Client: My target is a chemotaxis phosphatase CheX-like domain-containing protein from unclassified Candidatus Omnitrophota, possibly just one domain of it: MMFAKAQNKELETFAQILSQSVIALFQERGQASFSQPPKLEQKNIYEYEGRMRVDGMEKFNNEATYISAVNYYLNAADMAKHKAIGVVVVYVPQDYLAKMMKTLQYPLFDDDNDDALRDSCGTLCNIIAGRFKSDMKAAGYQELEMSPFINFRNSSFSGVEFCGSEFQKYDLNFFLENNQKKMVIELSIGIVPKR

My starting design is an 88-residue minibinder: SSEYDFGFTREEAREFLALLRTPEGQEEALEAIANADTDDSSVAGRLAAKVLRVVPALGDPEMKPWSELLKERLVRALIRKLEEALAA

Folding the sequences together gives this model.
């Protein structure tokens, strides 16, 4: 007997919470606003070898992209079993990340290179994921456990752990000066109990 | 050169370089910065106070855990700035 997939009815609400977490990050740390409201798009999840597909070329029209992800779990036991309840994936064009990190007042040094910038994208993803976790808790939802960040290469097909009962995700598109899309965040997340 | 100006005096540069000379001193300094432990009774606390005045994000709990690469680059940048201050 096949189990029917159930889509989280609150996915849009959670995407809106994440969108506000990111807006607050840029306002608080960067004294910066996006040039327009983030554009939230609901899309189907593409599975790749039992994981949610991660593809930077899809997000930025073949531009080289830093890609970082953090998984969420309902508790430590689920984390130990790799039973994810969700995932946040951050995409930033490689030629923009340094400017974004400077805007957010995170440390960059004169001799930073591709390895250091890739690591910085992971740090950005971790900060965003942590704020989303905190804002979900503030909204009355169960406190989530987070994985360490994971980085992906721009030019390879990769997949990330996700909640297997979910078949839709959100793409959150963020626009900076001159209405240019400079960051995309994917959110796939299942049902998170209220406290 | 780096865009950060921590405002180290020559006297401070001698003291802080002595701390950062060993791996143990570097770890103590990094912990003080990451935890915003700016107790002025320790060398590490005084260094952390100077750094966090310029780069407060380093003391934000949401930055943790720091990557090993961030730790290495921060120590290198601090030593460079302290050496510049000592030579001035």
């Amino acid at each position: 007997m096949m189990f029917a997939k159930a889509q989280n009815k609150e996915l849009e609400t959670f995407a809106q919470i994440l969108s506000q977490s990111v807006i607050a990050l840029f306002q608080e740390r960067g004294q910066a606003s996006f040039s327009q409201p983030p554009k939230l798009e609901q899309k189907n999840i593409y599975e790749y070898e039992g994981r949610m597909r991660v593809d930077g070329m899809e997000k930025f029209n073949n531009e080289a992209t830093y890609i970082s992800a953090v998984n969420y779990y309902l508790n430590a036991a689920d984390m130990a079993k790799h039973k994810a309840i969700g995932v946040v994936v951050v995409y930033v064009p490689q030629d923009y990340l340094a400017k974004m990190m400077k805007t957010l007042q995170y440390p960059l040094f004169d001799d930073d290179n591709d390895d250091a910038l890739r690591d910085s994208c992971g740090t950005l993803c971790n900060i965003i994921a942590g704020r989303f976790k905190s804002d979900m808790k503030a909204a009355g939802y169960q406190e989530l456990e987070m994985s360490p960040f994971i980085n992906f290469r721009n030019s390879s097909f990769s997949g990330v752990e996700f909640c297997g009962s979910e078949f839709q995700k959100y793409d959150l598109n963020f626009f900076l000066e001159n209405n240019q899309k400079k960051m995309v965040i994917e959110l796939s997340i299942g049902i998170v109990p209220k406290r | 050169s780096s865009e950060y100006d921590f405002g180290f005096t020559r006297e401070e540069a001698r003291e802080f370089l002595a701390l950062l000379r060993t791996p143990e001193g570097q770890e103590e300094a990094l912990e003080a910065i990451a935890n915003a432990d700016t107790d002025d009774s320790s060398v590490a606390g005084r260094l952390a106070a100077k750094v966090l005045r310029v780069v407060p994000a380093l003391g934000d709990p949401e930055m943790k855990p720091w990557s090993e690469l961030l730790k290495e680059r921060l120590v290198r940048a601090l030593i460079r700035k302290l050496e510049e201050a000592l030579a001035a």

Where do they meet?

Consultant: The binder's N-terminus, a long loop and helix 4 cover the target's Tyr106 to Asp112 loop and neighbouring helices. That site offers hydrophobic side chains (Pro107, Phe109, Ile127), acids (Asp110, Asp111, Asp112, Asp119) and bases (Arg29, Arg131). Every structure here, and every gain, loss or neutral effect, is a computational estimate rather than a measurement.

Client: In helix 4, my Leu69 rests against the target's Ala116 and Asp119, and my Arg76 forms a salt bridge with Asp111. Suppose L69F and R76F were present. Would the binder be poorer?

Consultant: Yes, it is predicted to be poorer. Phe69 adds contact with Asp115, but Phe76 finds no steady partner. Losing the salt bridge may matter, though the replacements can't be judged separately.

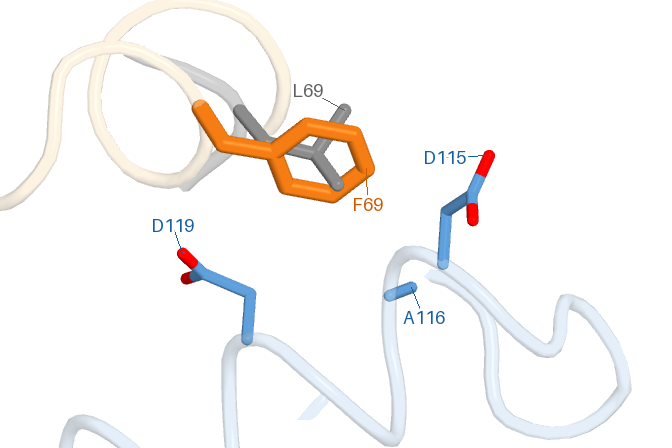
L69F beside Asp115, Ala116 and Asp119, with the old side chain gray, the new one orange and target residues blue. Here and below, any dashes link polar atoms that lie close in one sampled model; the text counts only contacts that most of the models share.

Client: My Arg73, also in helix 4, lies against Phe109 and Ala116 and pairs with Asp112. How does R73V affect the thermodynamic favourability of binding?

Consultant: The computed favourability drops sharply, and no reliable pose emerges. Valine probably lacks both the reach and the charge needed here.

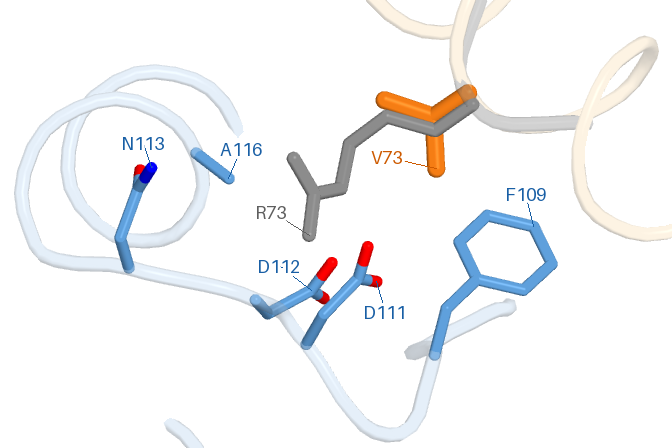
R73V laid onto the parent's pose, near the target's Phe109, Asp112 and Ala116.

Client: My N-terminal Glu3 only grazes Lys102 and Asp110. What's the binding verdict on E3D?

Consultant: Favorable: stronger predicted binding, so this candidate becomes the parent. Asp3 makes a backbone hydrogen bond to Asp110, while the binder's Ser1 loses its own. Asp3 also sits near Asp110's like charge, so the contacts don't fully explain the gain.

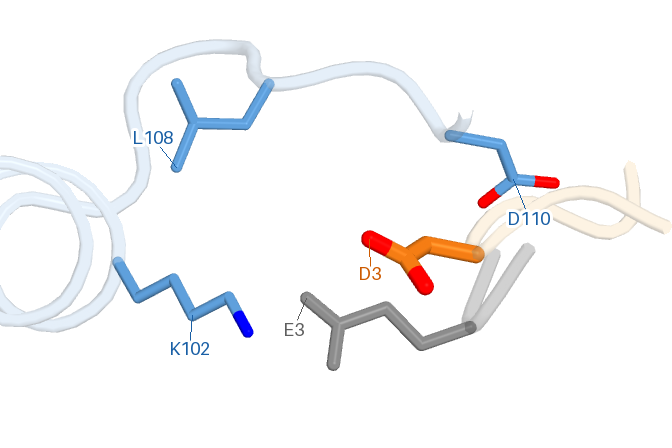
E3D with the target's Lys102, Leu108 and Asp110.

Client: My Tyr4 hydrogen-bonds to Leu108's backbone and leans on Phe109, while my Leu69 now meets Asp115 and Asp119. If you tried Y4I with L69H, what would you anticipate?

Consultant: A steep predicted decline, with no dependable placement. Isoleucine lacks tyrosine's ring and hydroxyl, and histidine is more polar than leucine; either replacement could be responsible.

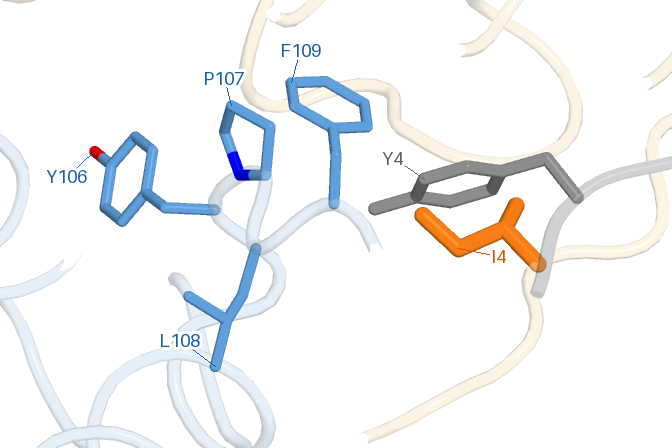
Y4I beside the target's Pro107, Leu108 and Phe109.

Client: My Asp3 bonds to Asp110, and my Arg73 contacts Phe109, Ala116 and Asp112. True or false: D3Q with R73Q would boost affinity.

Consultant: False; modelled affinity goes down. Gln3 bonds to Leu108's backbone instead. Gln73 keeps Phe109 but loses Asp112, and the binder's Arg76 loses Asp111. Weaker charge pairing is a plausible cause, though neither replacement is isolated.

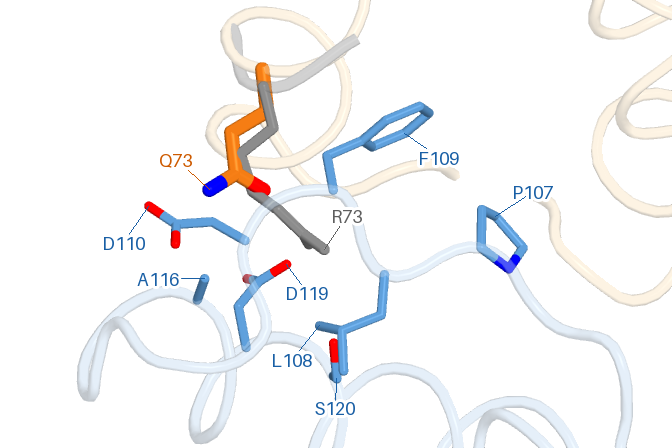
R73Q among the target's Phe109, Ala116 and Asp119.

Client: In the long loop, my Asp60 forms a salt bridge with Arg29. Would ordering D60S give me a better binder?

Consultant: No, a much worse one by prediction, with an uncertain pose. Neutral serine can't balance Arg29's charge, which suggests that this pair anchors the loop.

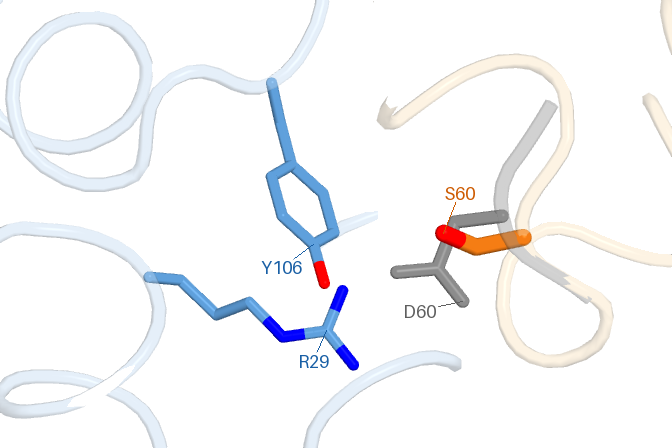
D60S near the target's Arg29 and Tyr106.

Client: My Ala77, in helix 4, touches Phe109. Suppose A77Y were present. Would binding be poorer?

Consultant: Yes, it is expected to be poorer. Tyr77 still meets Phe109, but the binder's Tyr4 loses its bond to Leu108 and its Met63 leaves Thr123. The added bulk may displace its neighbours.

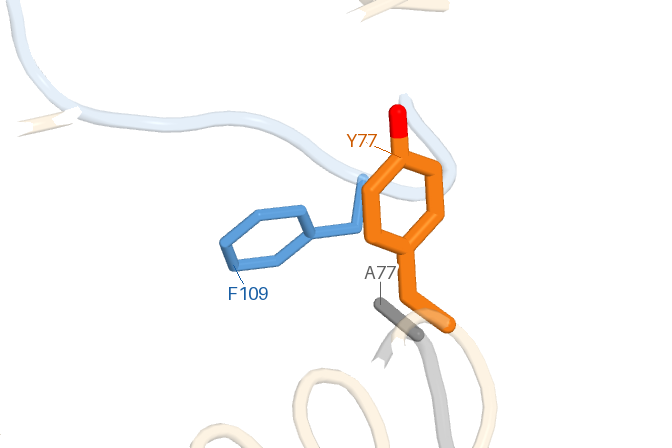
A77Y with the target's Phe109.

Client: My Pro65, in the long loop, brushes Asn126, and my Arg76 pairs with Asp111. How do P65Y and R76E together affect binding's favourability?

Consultant: It falls a long way in the model, and the binder shifts. Tyr65 gains a backbone hydrogen bond to Asn126 and contacts Ile127, Gly130 and Met146, but Glu76 holds nothing steadily. An acid facing acids could hurt, as could losing proline's rigidity.

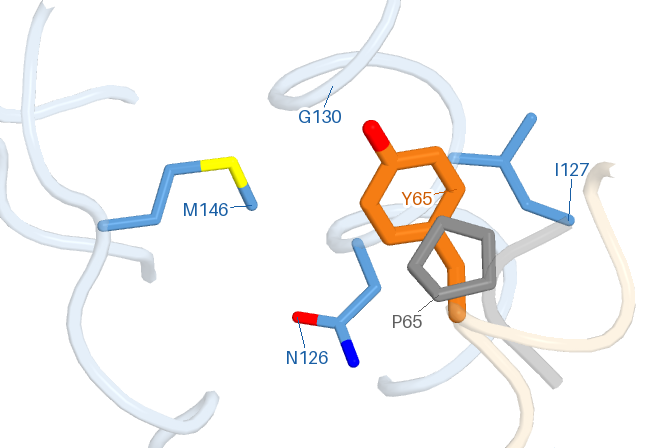
P65Y near the target's Asn126, Ile127, Gly130 and Met146, with the old binder laid onto the new pose.

Client: In that loop, my Glu62 pairs with Arg29 and Arg131, hydrogen-bonds to Tyr106 and touches Ile127. What's the verdict on E62W?

Consultant: Very unfavorable: much weaker predicted binding. Trp62 lies along Ile127, Gly130, Arg131 and Ser134 and bonds to Gly130's backbone. Its own salt bridges vanish, as do those of the binder's Arg73 and Arg76. Extra surface apparently can't replace charge pairing.

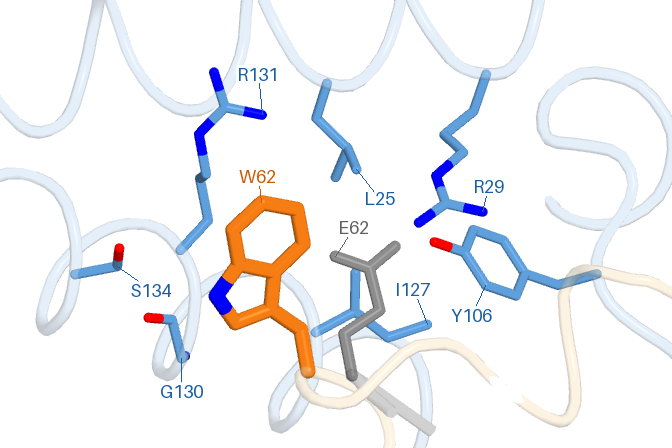
E62W among the target's Arg29, Tyr106, Ile127 and Arg131.

Client: My N-terminal Ser2 sits against Asp110. What would you anticipate from S2D?

Consultant: A large computed decline. Asp2 moves to Phe109, and the binder's Arg73 and Arg76 lose their salt bridges. Another acid may be too much beside this acidic target loop.

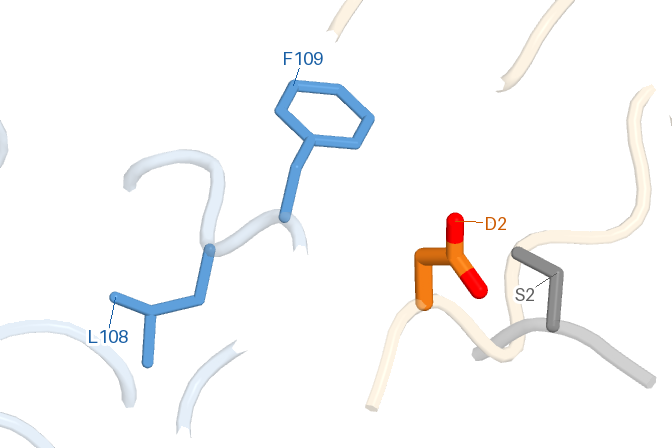
S2D near the target's Leu108 and Phe109, with the old binder laid onto the new pose.

Client: My Leu70, in helix 4, only skims Pro107, Phe109 and Asp119. True or false: L70N would boost affinity.

Consultant: False; predicted affinity plunges, with no trustworthy pose. Such light contacts don't explain that, but leucine may support the binder's own packing beside the target's hydrophobic patch.

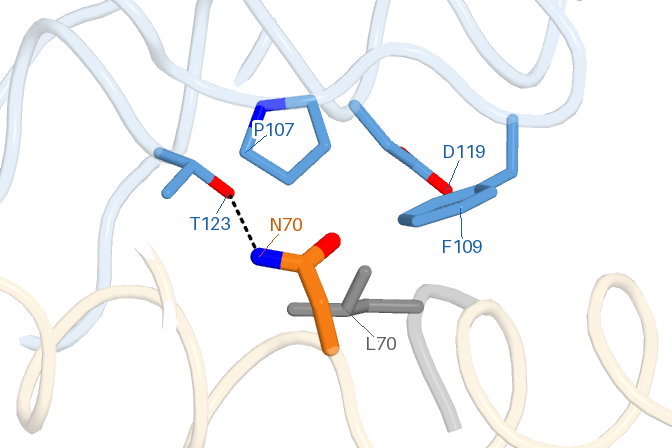
L70N with the target's Pro107, Phe109, Asp119 and Thr123.

Client: In the long loop, my Val55 rests on Pro107, and my Lys64 makes a backbone hydrogen bond to Asn126. Would ordering V55I with K64R give me a better binder?

Consultant: Yes, a better one by prediction, and both replacements join the parent. Ile55 stays on Pro107, while Arg64 merely brushes Asn126. Isoleucine may fill the hydrophobic contact more snugly, but the contacts show no clear gain, and neither replacement earns the credit alone.

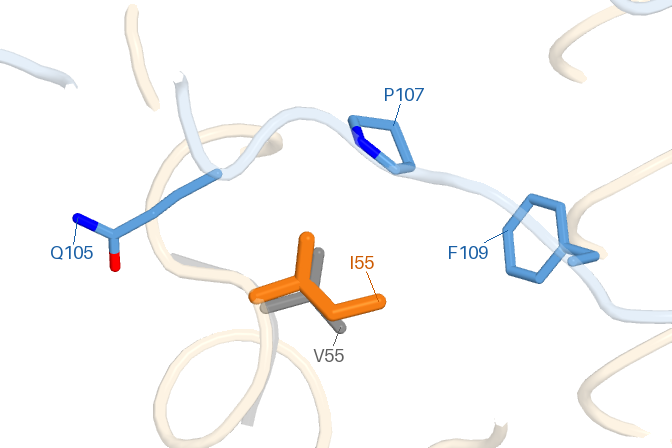
V55I beside the target's Gln105, Pro107 and Phe109.

Client: My Arg73 now hydrogen-bonds to Ser120, besides contacting Phe109, Ala116 and Asp112. Suppose R73Y were present. Would the binder be poorer?

Consultant: Yes, the model makes it poorer. Tyr73 keeps Phe109 and Ala116 and bonds to Asn113, but loses Asp112 and Ser120, and the binder's Arg76 loses Asp111. The missing positive charge is the likely cost.

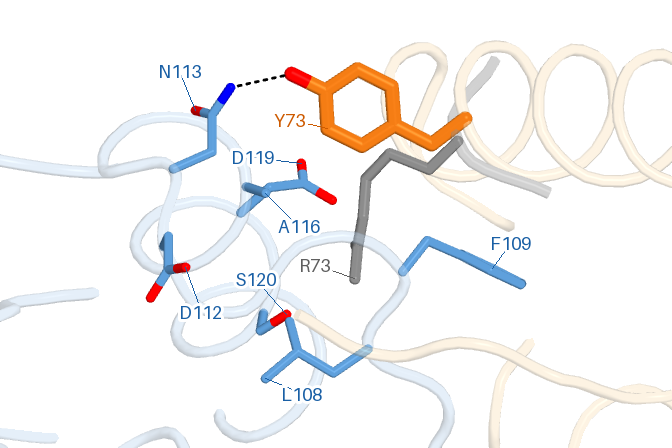
R73Y among the target's Phe109, Asp112, Asn113, Ala116 and Ser120.

Client: My Pro65 still just grazes Asn126. How does P65H alone affect binding's favourability?

Consultant: The predicted favourability drops steeply, and the placement is uncertain. Since the tyrosine candidate also suffers, proline may be holding the loop in shape.

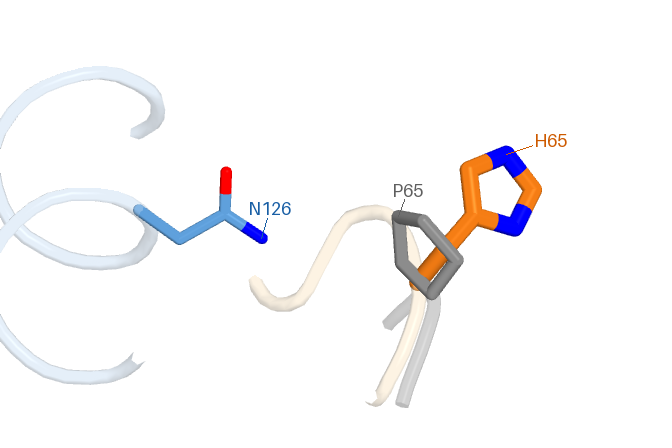
P65H with the target's Asn126.

Client: My Ser2 now hydrogen-bonds to Asp110. My Ser67, in the long loop, bonds to Asp119 and touches Phe149. What's the verdict on S2T with S67A?

Consultant: Strongly unfavorable: far weaker expected binding, without a reliable pose. Alanine removes the hydroxyl facing Asp119, and branched threonine may fit poorly at the terminus. Their effects can't be separated.

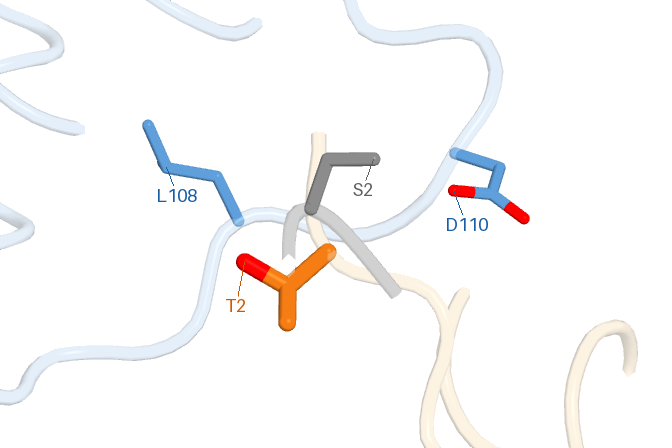
S2T near the target's Leu108 and Asp110.

Client: My Ala77 still touches Phe109. What would you anticipate from A77L?

Consultant: A major predicted decline. Leu77 keeps Phe109, but the binder's Ser2 loses its bond to Asp110 and its Arg73 loses Asp112. As with tyrosine, a larger side chain seems to disturb nearby polar contacts.

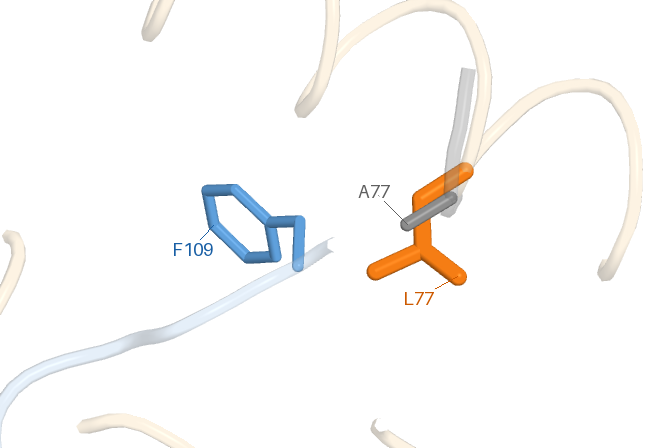
A77L with the target's Phe109.

Client: My Leu70 now lightly touches Pro107 and Asp119. True or false: L70Q would boost affinity.

Consultant: False; computed affinity falls sharply, and the pose is doubtful. Glutamine fares like asparagine despite its greater length, pointing to polarity as the problem.

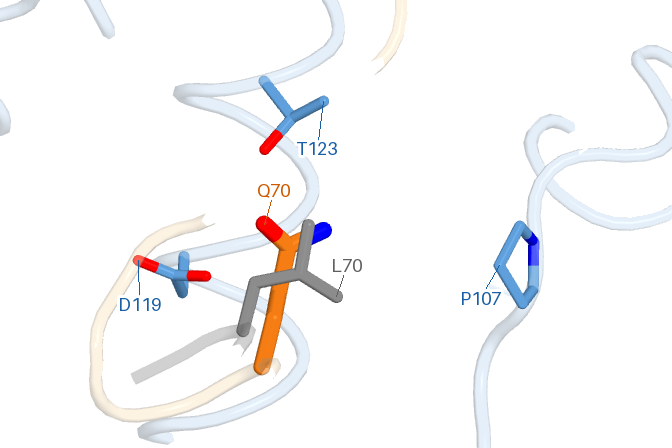
L70Q near the target's Pro107, Asp119 and Thr123.

Client: My Arg73 still contacts Phe109, Ala116, Asp112 and Ser120. Would ordering R73F give me a better binder?

Consultant: No, the prediction is a far worse one. Phe73 keeps Phe109 and Ala116 but makes no polar bonds, and the binder's Arg76 again loses Asp111. Tyrosine's bond to Asn113 may explain its milder loss.

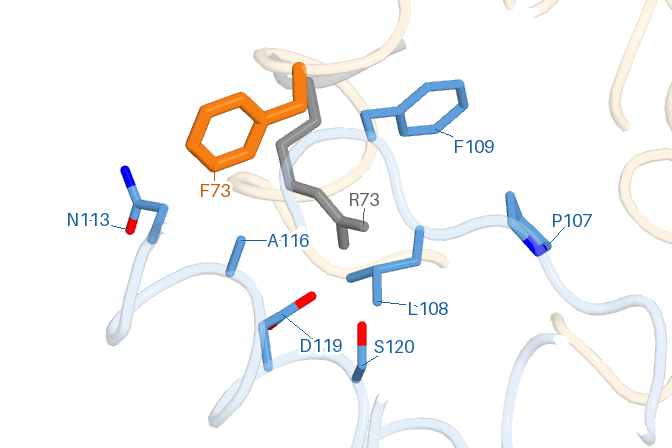
R73F among the target's Phe109, Asn113, Ala116 and Ser120.

Client: Which design comes out best?

Consultant: The one carrying E3D, V55I and K64R. Its predicted binding is far better than the starting design's, and its interface is modelled with confidence: SSDYDFGFTREEAREFLALLRTPEGQEEALEAIANADTDDSSVAGRLAAKVLRVIPALGDPEMRPWSELLKERLVRALIRKLEEALAA

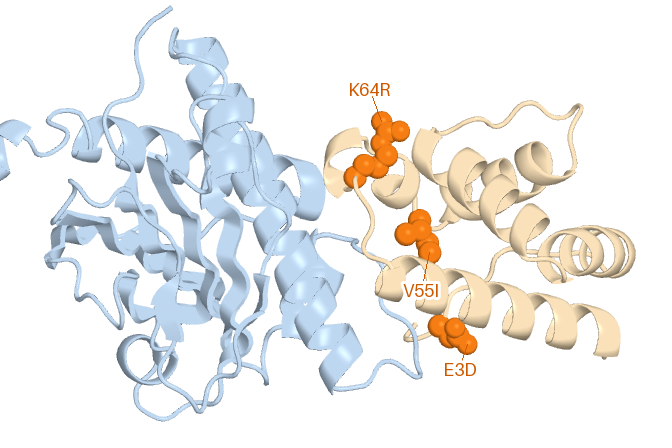
The final complex, with the target pale blue, the binder pale orange and the side chains that differ from the start as orange spheres.

Client: So what does this target want from a binder?

Consultant: The predictions favor a hydrophobic centre flanked by matched charges. The binder's Ile55, Ala57, Leu58 and Met63 cover the target's Tyr106 and Pro107, while its Tyr4, Leu74 and Ala77 surround Phe109. Position 77 does best small, and position 70 hydrophobic.

On one flank, the predictions favor acids at binder positions 60 and 62, facing the target's Arg29 and Arg131. On the other, they favor Arg73, whose long chain lies on Phe109 while its charge reaches Asp112. Aspartate is preferred to glutamate at binder position 3, and proline seems worth keeping at 65. The binder's Arg76, Tyr4, Ser67 and Leu69 also look useful, though they change only in paired replacements.

Avoid an acid at position 2, polar amides at 70, bulk at 77, and trading salt bridges for aromatic surface.